The site on this target combines two surfaces that ask for different chemistry. One is a greasy cleft lined with aliphatic and aromatic side chains; the other is a rim of acidic and polar groups. A binder must bury nonpolar surface in the cleft without leaving polar groups unsatisfied, and must answer the negative charge on the rim.

The target was a polyketide cyclase from Pseudomonadota, and the binder was a nanobody (VHH). The verdicts below come from computed interface predictions, not from measured affinities, and the structures were computed too. Whether any of these designs really binds is unknown.

Target sequence: MAKAENLVTSIRVEIDAPVALVWEVLTDFARYGEWNTFCPGLETTGRLGDMVHMQVRIPGTDQVIPVNEYLVAWEPERLLSWEQRPTDENKDAARRDQYLEALGPGRTRYFTTDLFLGLNAETIMREHGAWVKQGFDQVARDVKARAEALQAQRQASRN

Starting binder sequence: QVQLQESGGGLVQAGGSLRVSCAASGRTLSNGAMAWFRQAPGKEREFLAAMLSDGVEVYGDSVRGRFTISRDYAKNSVDLQLDGLRPEDTAVYYCAAQVYSSFYRLRGSYDYWGQGTQVTVSS

Folding the sequences together gives this model.
Amino acid sequence: MAKAENLVTSIRVEIDAPVALVWEVLTDFARYGEWNTFCPGLETTGRLGDMVHMQVRIPGTDQVIPVNEYLVAWEPERLLSWEQRPTDENKDAARRDQYLEALGPGRTRYFTTDLFLGLNAETIMREHGAWVKQGFDQVARDVKARAEALQAQRQASRN
Amino acid sequence: QVQLQESGGGLVQAGGSLRVSCAASGRTLSNGAMAWFRQAPGKEREFLAAMLSDGVEVYGDSVRGRFTISRDYAKNSVDLQLDGLRPEDTAVYYCAAQVYSSFYRLRGSYDYWGQGTQVTVSS
């Protein structure tokens, strides 16, 4: 049975970039390979209910495997989410949420969560929750670094 | 409702090679994964390799470069080629299956397990 406490939450990063730019980083799927350590590849139509075809790095290795989920939230500048659907056969299902909050015109808070939903949720939290958090903490740092680099480029180009 | 049958174990001299096979029957594993593990007496079970249904291969660090996982579609089996065997490779080799492949548990726990096949490497 899934419990509310089967939730992994990343660090919350504050990013010196407008929320619109951070949203662009998250939705420019073709460029994930330039910055995203955890998920170097992602393809989706962007339509709710369609599949999200990801290439996900096994932490601590150079091995990348395909992971397919369904897009379940697309709220510009606020929320991007995908999930595996729990079934009797898919005991390891999870929902990934990515949150944005504008803190001001050039400042954004980002964090991401994984909620374990399937019959194995408690086992996954106990045995794997810590490295999932490490991975999501790194995603948060990667988003911050990418968005701030792009913002700096935009500032430099105006000169 | 997946049954797994390992075969191909036996006695081999150090430096030799052996192929172990895992035949799966029952439910189709079209979204799943099959893996090989081993366990020596007094040691924890060790992940060796996994084959995802789309053909992706994952290897444990200790056997990378020496062991090769493959799928035999004619026999409906997942095989592990064991090359460069050493006495420390002596163990019971187990096949395992996940009905849906799990990124989280790919190198960990599996839903179904075979009985195991003994591999013994003499010096």
């Amino acid at each position: 049975m899934a419990k509310a406490e089967n939730l992994v939450t990343s660090i919350r990063v504050e990013i010196d970039a407008p929320v619109a730019l951070v949203w662009e980083v998250l939705t420019d799927f073709a460029r994930y390979g330039e910055w995203n350590t955890f998920c170097p590849g992602l393809e989706t139509t962007g339509r709710l209910g369609d599949m999200v075809h990801m290439q996900v790095r096994i932490p601590g290795t150079d091995q990348v495997i395909p992971v397919n989920e369904y897009l379940v939230a697309w709220e510009p500048e606020r929320l991007l989410s995908w999930e595996q659907r729990p079934t009797d056969e898919n005991k390891d299902a999870a929902r990934r949420d990515q949150y944005l909050e504008a803190l001001g015109p050039g400042r954004t808070r980002y964090f991401t969560t994984d909620l374990f939903l399937g019959l194995n949720a408690e086992t996954i939290m106990r045995e794997h929750g810590a490295w999932v958090k490490q991975g999501f903490d790194q995603v948060a740092r990667d988003v911050k670094a990418r968005a701030e680099a792009l913002q700096a480029q935009r500032q430099a180009s105006r000169n | 409702q997946v049954q797994l049958q390992e075969s191909g174990g036996g006695l081999v001299q150090a430096g030799g090679s052996l192929r172990v096979s895992c035949a799966a029957s029952g439910r189709t594993l079209s979204n799943g994964a099959m893996a090989w593990f081993r366990q020596a007496p007094g040691k924890e079970r060790e992940f060796l390799a996994a084959m995802l249904s789309d053909g992706v291969e994952v290897y444990g660090d200790s056997v990378r470069g020496r062991f090769t996982i493959s799928r035999d579609y004619a026999k409906n089996s997942v095989d592990l080629q064991l090359d460069g065997l050493r006495p420390e490779d002596t163990a019971v080799y187990y096949c395992a299956a996940q009905v849906y492949s799990s990124f989280y548990r790919l190198r960990g726990s599996y839903d179904y397990w075979g009985q195991g096949t003994q591999v013994t490497v003499s010096s």

Residues were numbered sequentially along each chain, not by an antibody scheme. In the starting model, binder CDR3 did most of the work. Phe103 filled the cleft around target Val56, Ile65, Val67 and Trp131, while Tyr104 lay against target Ala94, Phe116 and Ile124 and hydrogen-bonded to target Asp114. Binder Arg27, Arg64 and Arg105 formed salt bridges with target Glu89, Asp62 and Asp92. CDR2 covered target Ile58, Ile65 and Pro66. "The reference" below means the best design so far, beginning with this one.

## Mutant 1

The changes were Ser53 to Pro and Val56 to Ile in CDR2, and Phe103 to Tyr in CDR3. Ser53 had no steady contact with the target. Val56 lay against target Ile65 and Pro66, and Phe103 was buried among target Phe38, Val56, Arg57, Ile58, Pro59, Ile65, Val67 and Trp131.

Ser53 to Pro, Val56 to Ile and Phe103 to Tyr vs. the reference: predicted stronger. All three were carried forward into a new reference.

Tyr103 stayed against target Val56, Ile65, Val67 and Trp131, and its side chain gained a hydrogen bond to the backbone of target Arg57. Ile56 kept Pro66, and Pro53 still touched nothing. The added hydroxyl probably helped by pairing with a polar backbone group at the edge of a greasy cleft, though the three changes were not separated.

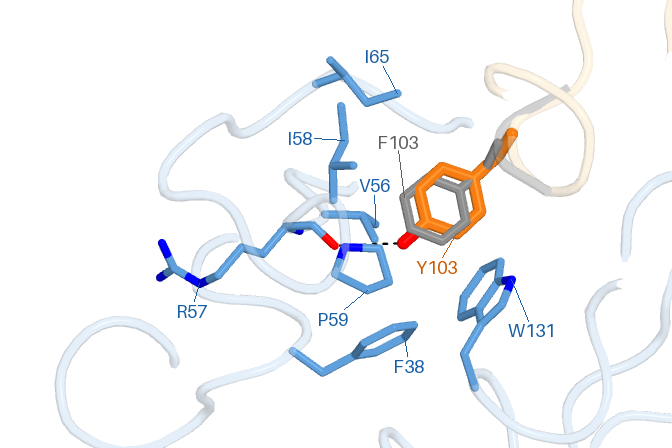
Close-up of Phe103 to Tyr, with the old side chain in gray, the new one in orange and target residues Phe38, Val56, Arg57, Ile58, Pro59, Ile65 and Trp131 in blue. Only one of the repeated predictions is pictured each time, with dashes for its possible hydrogen bonds; the text goes by what most predictions agree on, which may be fewer bonds.

## Mutant 2

The changes were Ile56 to Pro and Tyr59 to Glu in CDR2, and Tyr103 to Pro in CDR3. Ile56 covered target Pro66, the backbone of Tyr59 hydrogen-bonded to target Gln63, and Tyr103 held the cleft contacts just described.

Entry for these three changes; relative to the reference, predicted binding deteriorated greatly. The reference was kept.

The model gave no reliable placement for this mutant, so its new contacts cannot be described. A likely contributor was the loss at 103 of both the aromatic ring and the hydroxyl, neither of which proline can supply.

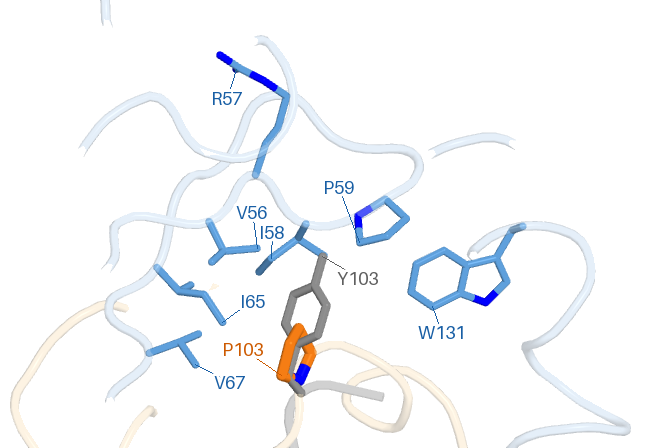
Close-up of Tyr103 to Pro, with target residues Val56, Arg57, Ile58, Pro59, Ile65, Val67 and Trp131.

## Mutant 3

The changes were Leu52 to Tyr and Tyr59 to Asn in CDR2, and Tyr100 to Leu in CDR3. Leu52 lay on target Ile65, the Tyr59 backbone bonded to target Gln63, and Tyr100 rested on target Glu89 and Asn90.

When these changes were put into the binder, predicted affinity for the target fell sharply. The reference was kept.

The whole binder shifted. Leu100 moved to target Tyr70 and Gln84, Tyr52 to target Pro66, and Asn59 lost its steady contact. Binder Asn31 and Ser101 picked up hydrogen bonds to target Asn68 and Pro66, but Val58 left target Ile58, and Arg64 lost both its salt bridge with target Asp62 and its contact with Gln63. The lost charge pairing may explain part of the drop; which change moved the binder is unclear.

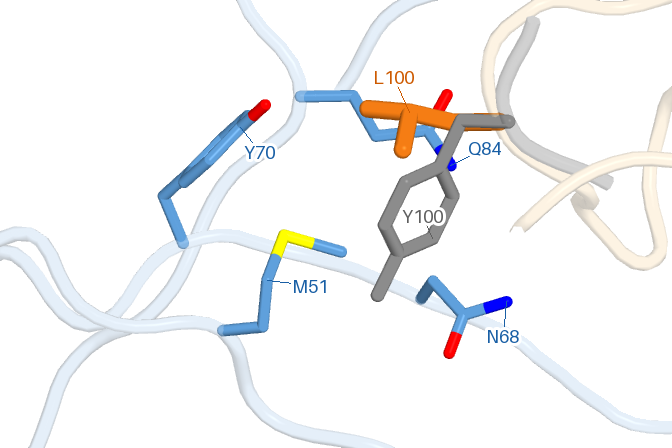
Close-up of Tyr100 to Leu, with the old binder laid onto the new pose and target residues Met51, Asn68, Tyr70 and Gln84.

## Mutant 4

The changes were Gly55 to Asp in CDR2, and Gln98 to Leu and Tyr100 to Val in CDR3. Neither Gly55 nor Gln98 had a steady target contact; Tyr100 rested on target Glu89 and Asn90.

Gly55 to Asp, Gln98 to Leu and Tyr100 to Val vs. the reference: predicted stronger. All three were carried forward into a new reference.

Val100 kept Glu89 but gave up Asn90, while Asp55 and Leu98 still touched nothing steadily. The direct contacts therefore do not explain the gain, and no single change can be credited with it.

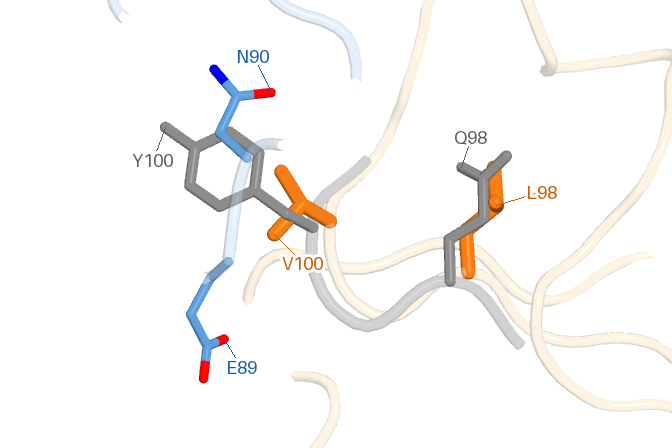
Close-up of Tyr100 to Val and Gln98 to Leu, with target residues Glu89 and Asn90.

## Mutant 5

All three changes were in CDR3: Ser102 to Asn, Tyr103 to Phe and Arg107 to Leu. Ser102 touched and hydrogen-bonded to target Asp92. Tyr103 filled the cleft and bonded to the backbone of target Arg57. Arg107 lay on target Ile58 and bonded to the backbone of target Pro59.

Entry for these three changes; relative to the reference, predicted binding deteriorated greatly. The reference was kept.

Phe103 still filled the cleft, but without its hydrogen bond. Asn102 touched Asp92 without bonding to it, and Leu107 only grazed Ile58. The likeliest reason is the loss of three polar interactions with little gained in return.

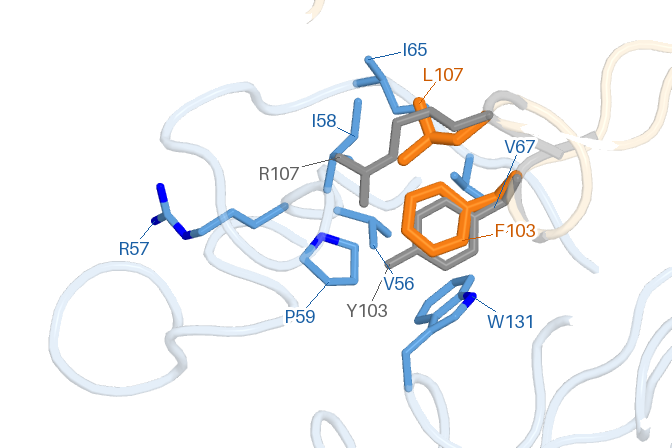
Close-up of Tyr103 to Phe and Arg107 to Leu, with target residues Val56, Arg57, Ile58, Pro59, Ile65, Val67 and Trp131.

## Mutant 6

The changes, again in CDR3, were Val100 to Phe, Arg107 to Leu and Gly108 to Ser. Val100 lay on target Glu89, Arg107 held target Ile58 and the Pro59 backbone, and Gly108 made only slight contact with target His128.

When these changes were put into the binder, predicted affinity for the target fell, though less drastically than for mutant 5. The reference was kept.

Phe100 touched both Glu89 and Asn90, Leu107 kept Ile58 but not the hydrogen bond, and Ser108 was no closer to His128. The missing bond at 107 is a plausible cause; the wider contact at 100 evidently did not make up the difference.

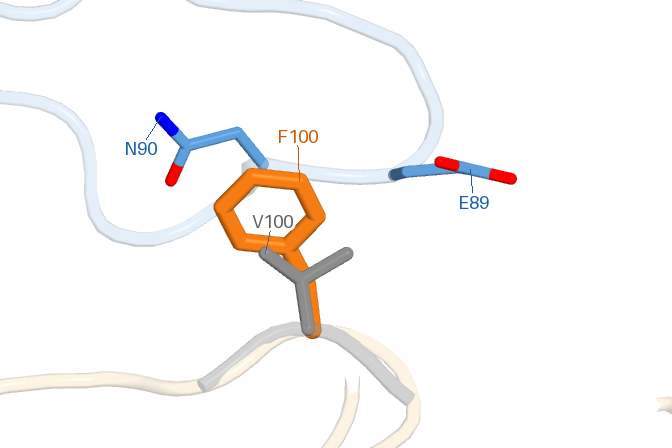
Close-up of Val100 to Phe, with target residues Glu89 and Asn90.

## Mutant 7

The changes were Leu52 to Thr in CDR2, and Gly108 to Asn and Ser109 to Asn in CDR3. Leu52 lay on target Ile65, while Gly108 and Ser109 made only slight contact with target His128 and Glu127.

Leu52 to Thr, Gly108 to Asn and Ser109 to Asn vs. the reference: predicted much weaker. The reference was kept.

No dependable pose emerged, so the new contacts are unknown. Threonine is smaller and more polar than leucine, which suits target Ile65 less well, but the asparagines may have mattered as much.

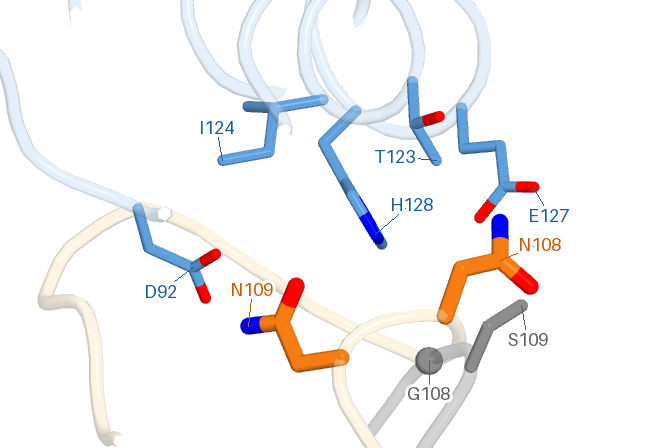
Close-up of Gly108 to Asn and Ser109 to Asn, with the variant laid onto the earlier design's pose and target residues Asp92, Thr123, Ile124, Glu127 and His128.

## Mutant 8

The changes were Tyr59 to Leu in CDR2, and Val100 to Ser and Tyr104 to His in CDR3. The Tyr59 backbone bonded to target Gln63, and Val100 lay on target Glu89. Tyr104 sat against target Ala94, Phe116, Ile124 and Val132, with hydrogen bonds to Asp114 and, through its backbone, to His128.

Entry for these three changes; relative to the reference, predicted binding deteriorated greatly. The reference was kept.

The mutant's position could not be modelled with confidence. Histidine's smaller, more polar ring probably suited the nonpolar surroundings of 104 less well than tyrosine's.

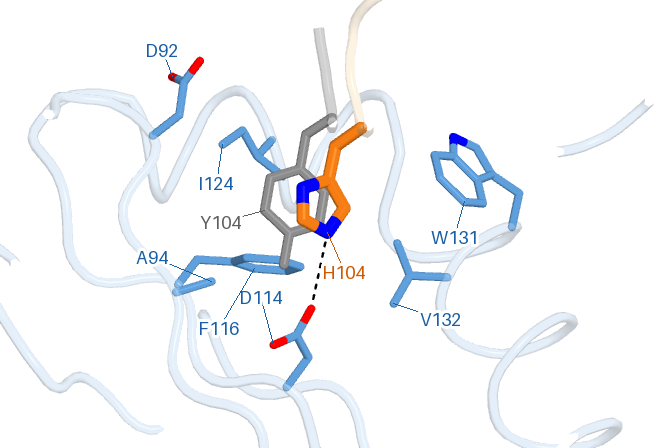
Close-up of Tyr104 to His, with target residues Asp92, Ala94, Asp114, Phe116, Ile124, Trp131 and Val132.

## Mutant 9

The changes were Leu52 to His and Glu57 to Ile in CDR2, and Tyr104 to Arg in CDR3. Leu52 lay on target Ile65, Glu57 only brushed target Gln63, and Tyr104 held the contacts given for mutant 8.

When these changes were put into the binder, predicted affinity for the target fell sharply. The reference was kept.

Arg104 formed salt bridges with target Glu69 and Asp114 and a hydrogen bond to Gln84, yet it lost Ile124 and Val132. His52 and Ile57 kept their old neighbors. The binder shifted, and Arg64 lost target Asp62 and Gln63 while Ser102 lost its bond to Asp92. New charge pairs at 104 apparently did not repay the lost nonpolar and polar contacts.

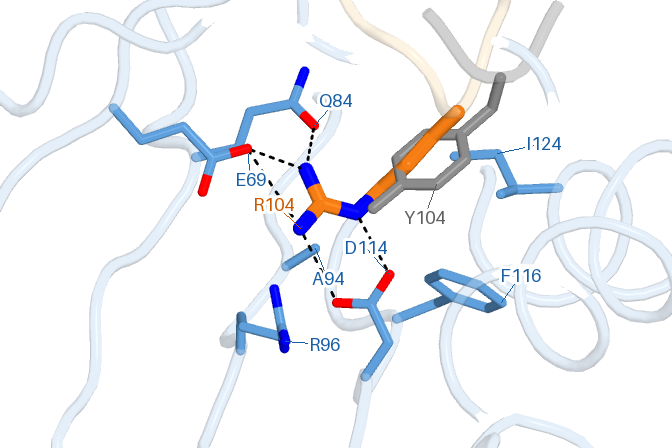
Close-up of Tyr104 to Arg, with target residues Glu69, Gln84, Ala94, Arg96, Asp114, Phe116 and Ile124.

## Mutant 10

Three CDR3 neighbors changed: Ser102 to His, Tyr104 to Val and Arg105 to His. Ser102 bonded to target Asp92, Arg105 formed a salt bridge with the same aspartate, and Tyr104 held its pocket and target Asp114.

Ser102 to His, Tyr104 to Val and Arg105 to His vs. the reference: predicted much weaker. The reference was kept.

The model offered no trustworthy arrangement. Valine has neither the ring nor the hydroxyl of tyrosine, and histidine is a less dependable positive charge than arginine, so both surfaces of the site were probably served less well.

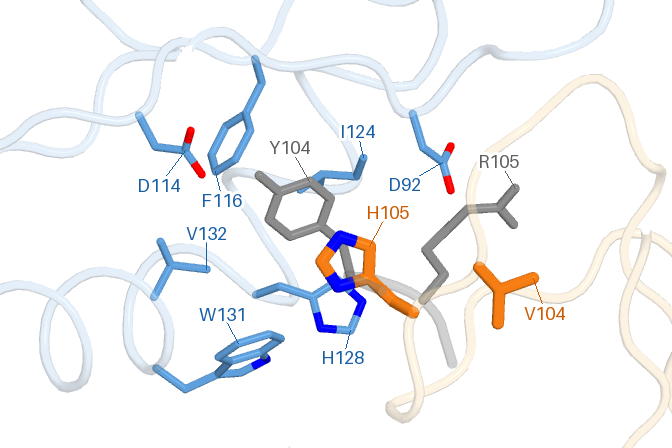
Close-up of Tyr104 to Val and Arg105 to His, with the variant laid onto the earlier design's pose and target residues Asp92, Asp114, Phe116, Ile124, His128, Trp131 and Val132.

## Mutant 11

The CDR3 changes were Tyr103 to Ile, Arg107 to His and Ser109 to Tyr. Tyr103 filled the cleft and bonded to the Arg57 backbone, Arg107 held target Ile58 and the Pro59 backbone, and Ser109 only skimmed target Glu127.

Entry for these three changes; relative to the reference, predicted binding deteriorated greatly. The reference was kept.

Its contacts could not be assigned reliably. Isoleucine is nonpolar enough for the cleft but lacks an aromatic ring and a hydroxyl, a likely part of the loss.

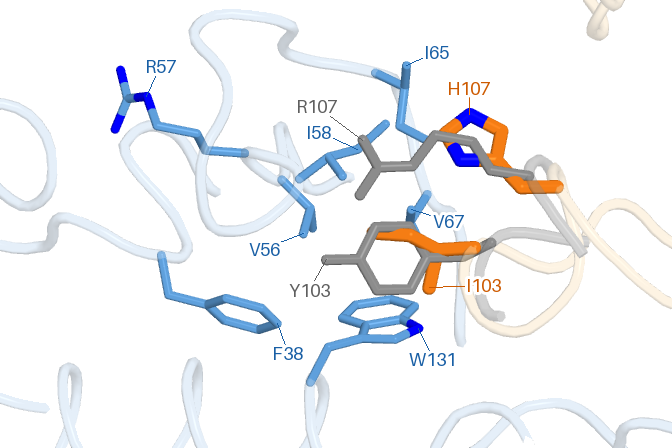
Close-up of Tyr103 to Ile and Arg107 to His, with target residues Phe38, Val56, Arg57, Ile58, Ile65, Val67 and Trp131.

## Mutant 12

The changes were Arg27 to Tyr in CDR1, and Val100 to Leu and Tyr104 to Phe in CDR3. Arg27 formed a salt bridge with target Glu89, Val100 lay on the same glutamate, and Tyr104 combined nonpolar contacts with its bond to target Asp114.

When these changes were put into the binder, predicted affinity for the target fell sharply. The reference was kept.

The pose was too uncertain to read. Tyrosine at 27 cannot replace arginine's positive charge, and phenylalanine at 104 cannot hydrogen-bond to Asp114; either loss could have contributed.

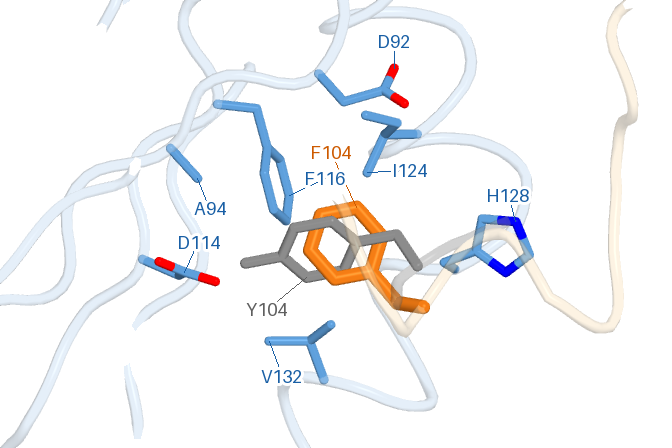
Close-up of Tyr104 to Phe, with target residues Asp92, Ala94, Asp114, Phe116, Ile124, His128 and Val132.

## Mutant 13

The changes were Ile56 to Val in CDR2, and Tyr103 to Phe and Arg107 to Leu in CDR3. Ile56 covered target Pro66, while Tyr103 and Arg107 bonded to the backbones of target Arg57 and Pro59.

Ile56 to Val, Tyr103 to Phe and Arg107 to Leu vs. the reference: predicted weaker. The reference was kept.

Val56 still covered Pro66 and Phe103 still filled the cleft, but both backbone bonds were gone and Leu107 hardly met Ile58. Those lost bonds are the likely cause. Mutant 5 shared the changes at 103 and 107 but fell further, which hints that its Asn102 added to the damage.

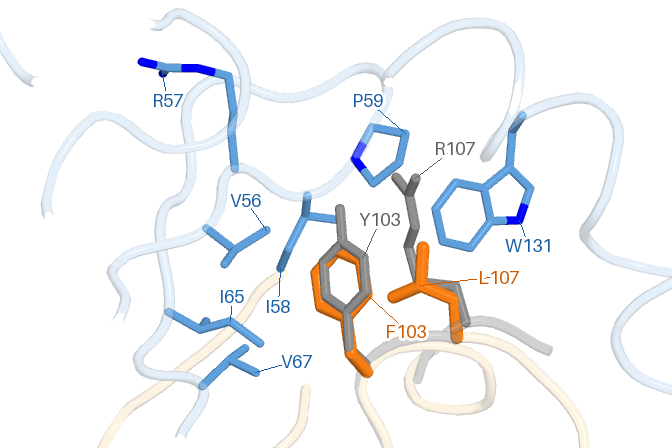
Close-up of Tyr103 to Phe and Arg107 to Leu, with target residues Val56, Arg57, Ile58, Pro59, Ile65, Val67 and Trp131.

## Mutant 14

The changes were Val58 to Ser in CDR2, and Leu106 to Tyr and Arg107 to Ile in CDR3. Val58 lay on target Ile58, Leu106 lightly met target Ile58 and Ile65, and Arg107 held Ile58 and the Pro59 backbone.

Entry for these three changes; relative to the reference, predicted binding deteriorated greatly. The reference was kept.

No firm placement was found. Serine offers target Ile58 less nonpolar surface than valine, and isoleucine cannot make arginine's hydrogen bond, so support around this loop was probably weakened.

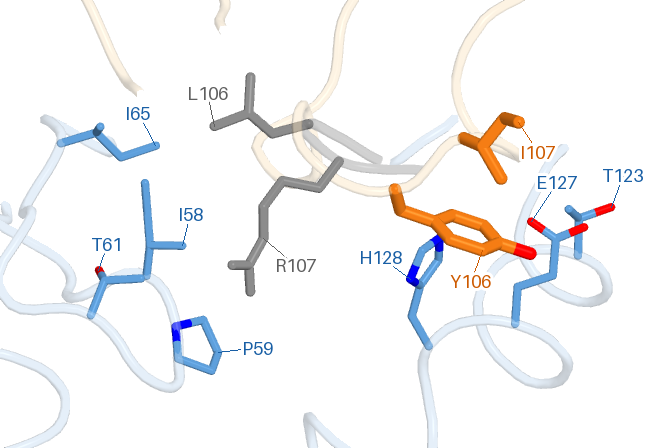
Close-up of Leu106 to Tyr and Arg107 to Ile, with the variant laid onto the earlier design's pose and target residues Ile58, Pro59, Thr61, Ile65, Thr123, Glu127 and His128.

## Mutant 15

The changes were Val58 to Arg in CDR2, and Ser102 to Gly and Tyr103 to Arg in CDR3. Val58 lay on target Ile58, Ser102 bonded to target Asp92, and Tyr103 filled the cleft.

When these changes were put into the binder, predicted affinity for the target fell sharply. The reference was kept.

The new contacts could not be established. A charged side chain at 103 is poorly matched to a nonpolar cleft, which probably contributed.

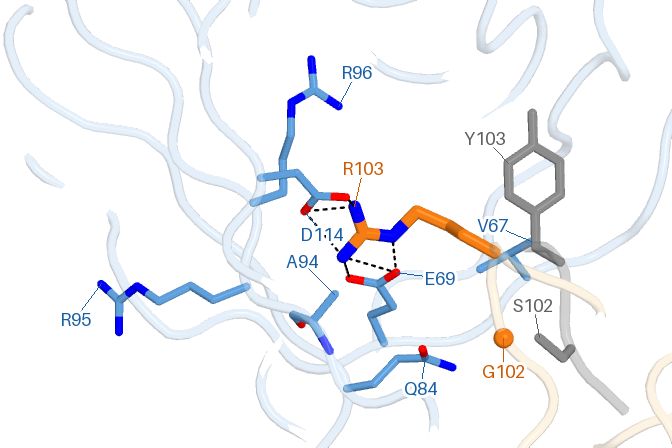
Close-up of Tyr103 to Arg and Ser102 to Gly, with target residues Val67, Glu69, Gln84, Ala94, Arg95, Arg96 and Asp114.

## Mutant 16

The changes were Tyr59 to His in CDR2, and Ser102 to Tyr and Gly108 to Tyr in CDR3. The Tyr59 backbone bonded to target Gln63, Ser102 bonded to target Asp92, and Gly108 barely met target His128.

Tyr59 to His, Ser102 to Tyr and Gly108 to Tyr vs. the reference: predicted much weaker. The reference was kept.

His59 kept the backbone bond. Tyr102 spread over target Gln84, Asp92 and Ile124 but lost the hydrogen bond to Asp92, and Tyr108 reached target His128 and Trp131. Meanwhile Arg64 lost Gln63, Val100 lost Glu89 and Tyr103 lost its bond to the Arg57 backbone. The two bulky tyrosines probably gained surface at the expense of better-matched neighbors.

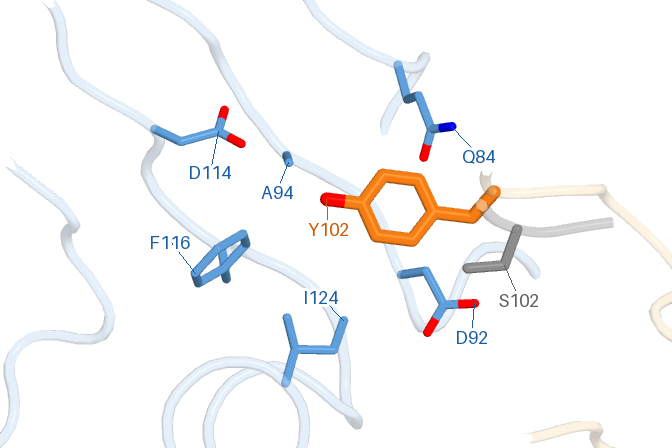
Close-up of Ser102 to Tyr, with target residues Gln84, Asp92, Ala94, Asp114, Phe116 and Ile124.

## The final design

The best design overall was the reference set by mutant 4. It differed from the starting binder by Ser53 to Pro, Gly55 to Asp, Val56 to Ile, Gln98 to Leu, Tyr100 to Val and Phe103 to Tyr, and was predicted to bind far more strongly.

Final binder sequence: QVQLQESGGGLVQAGGSLRVSCAASGRTLSNGAMAWFRQAPGKEREFLAAMLPDDIEVYGDSVRGRFTISRDYAKNSVDLQLDGLRPEDTAVYYCAALVVSSYYRLRGSYDYWGQGTQVTVSS

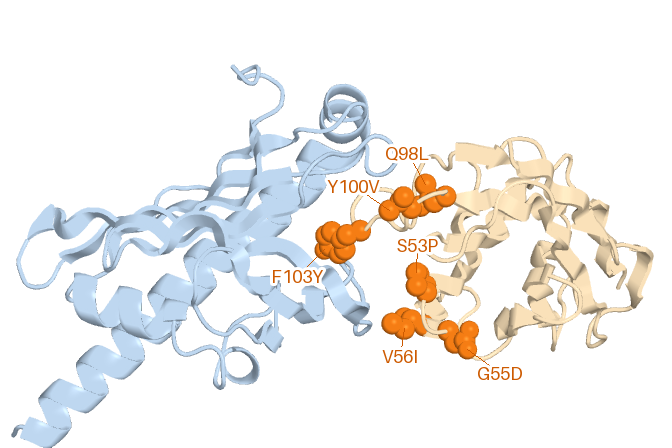
The whole final complex, with the target in pale blue, the binder in pale orange and the side chains that differ from the start shown as orange spheres.

## What this target wants from a binder

The predictions favor a CDR3 that is aromatic where it enters the cleft and polar where it meets the rim. Position 103 wants a tyrosine: a ring for target Val56, Ile65, Val67 and Trp131, and a hydroxyl for the Arg57 backbone. Phenylalanine kept the ring but ranked lower, always alongside other changes; proline, isoleucine and arginine also accompanied large losses. Position 104 likewise favors tyrosine, which joins nonpolar contacts to a bond with target Asp114. Histidine, arginine, valine and phenylalanine all came with large predicted losses, though never alone.

Around target Asp92, the predictions favor a small hydrogen-bonding serine at 102 and a positive arginine at 105. Arginines at 27 and 64 answer target Glu89 and Asp62, and Arg107 reaches the Pro59 backbone; every mutant that replaced Arg107 ranked lower. In CDR2, modest aliphatic side chains suit positions 52, 56 and 58, facing target Ile65, Pro66 and Ile58. Valine at 100 was part of an improvement, whereas leucine, phenylalanine and serine there were not, for reasons the contacts leave open.

What to avoid is charge in the cleft, bulk at 102, and trading a matched polar contact for mere surface. Because every mutant carried several changes, these remain leanings for each position, not proofs.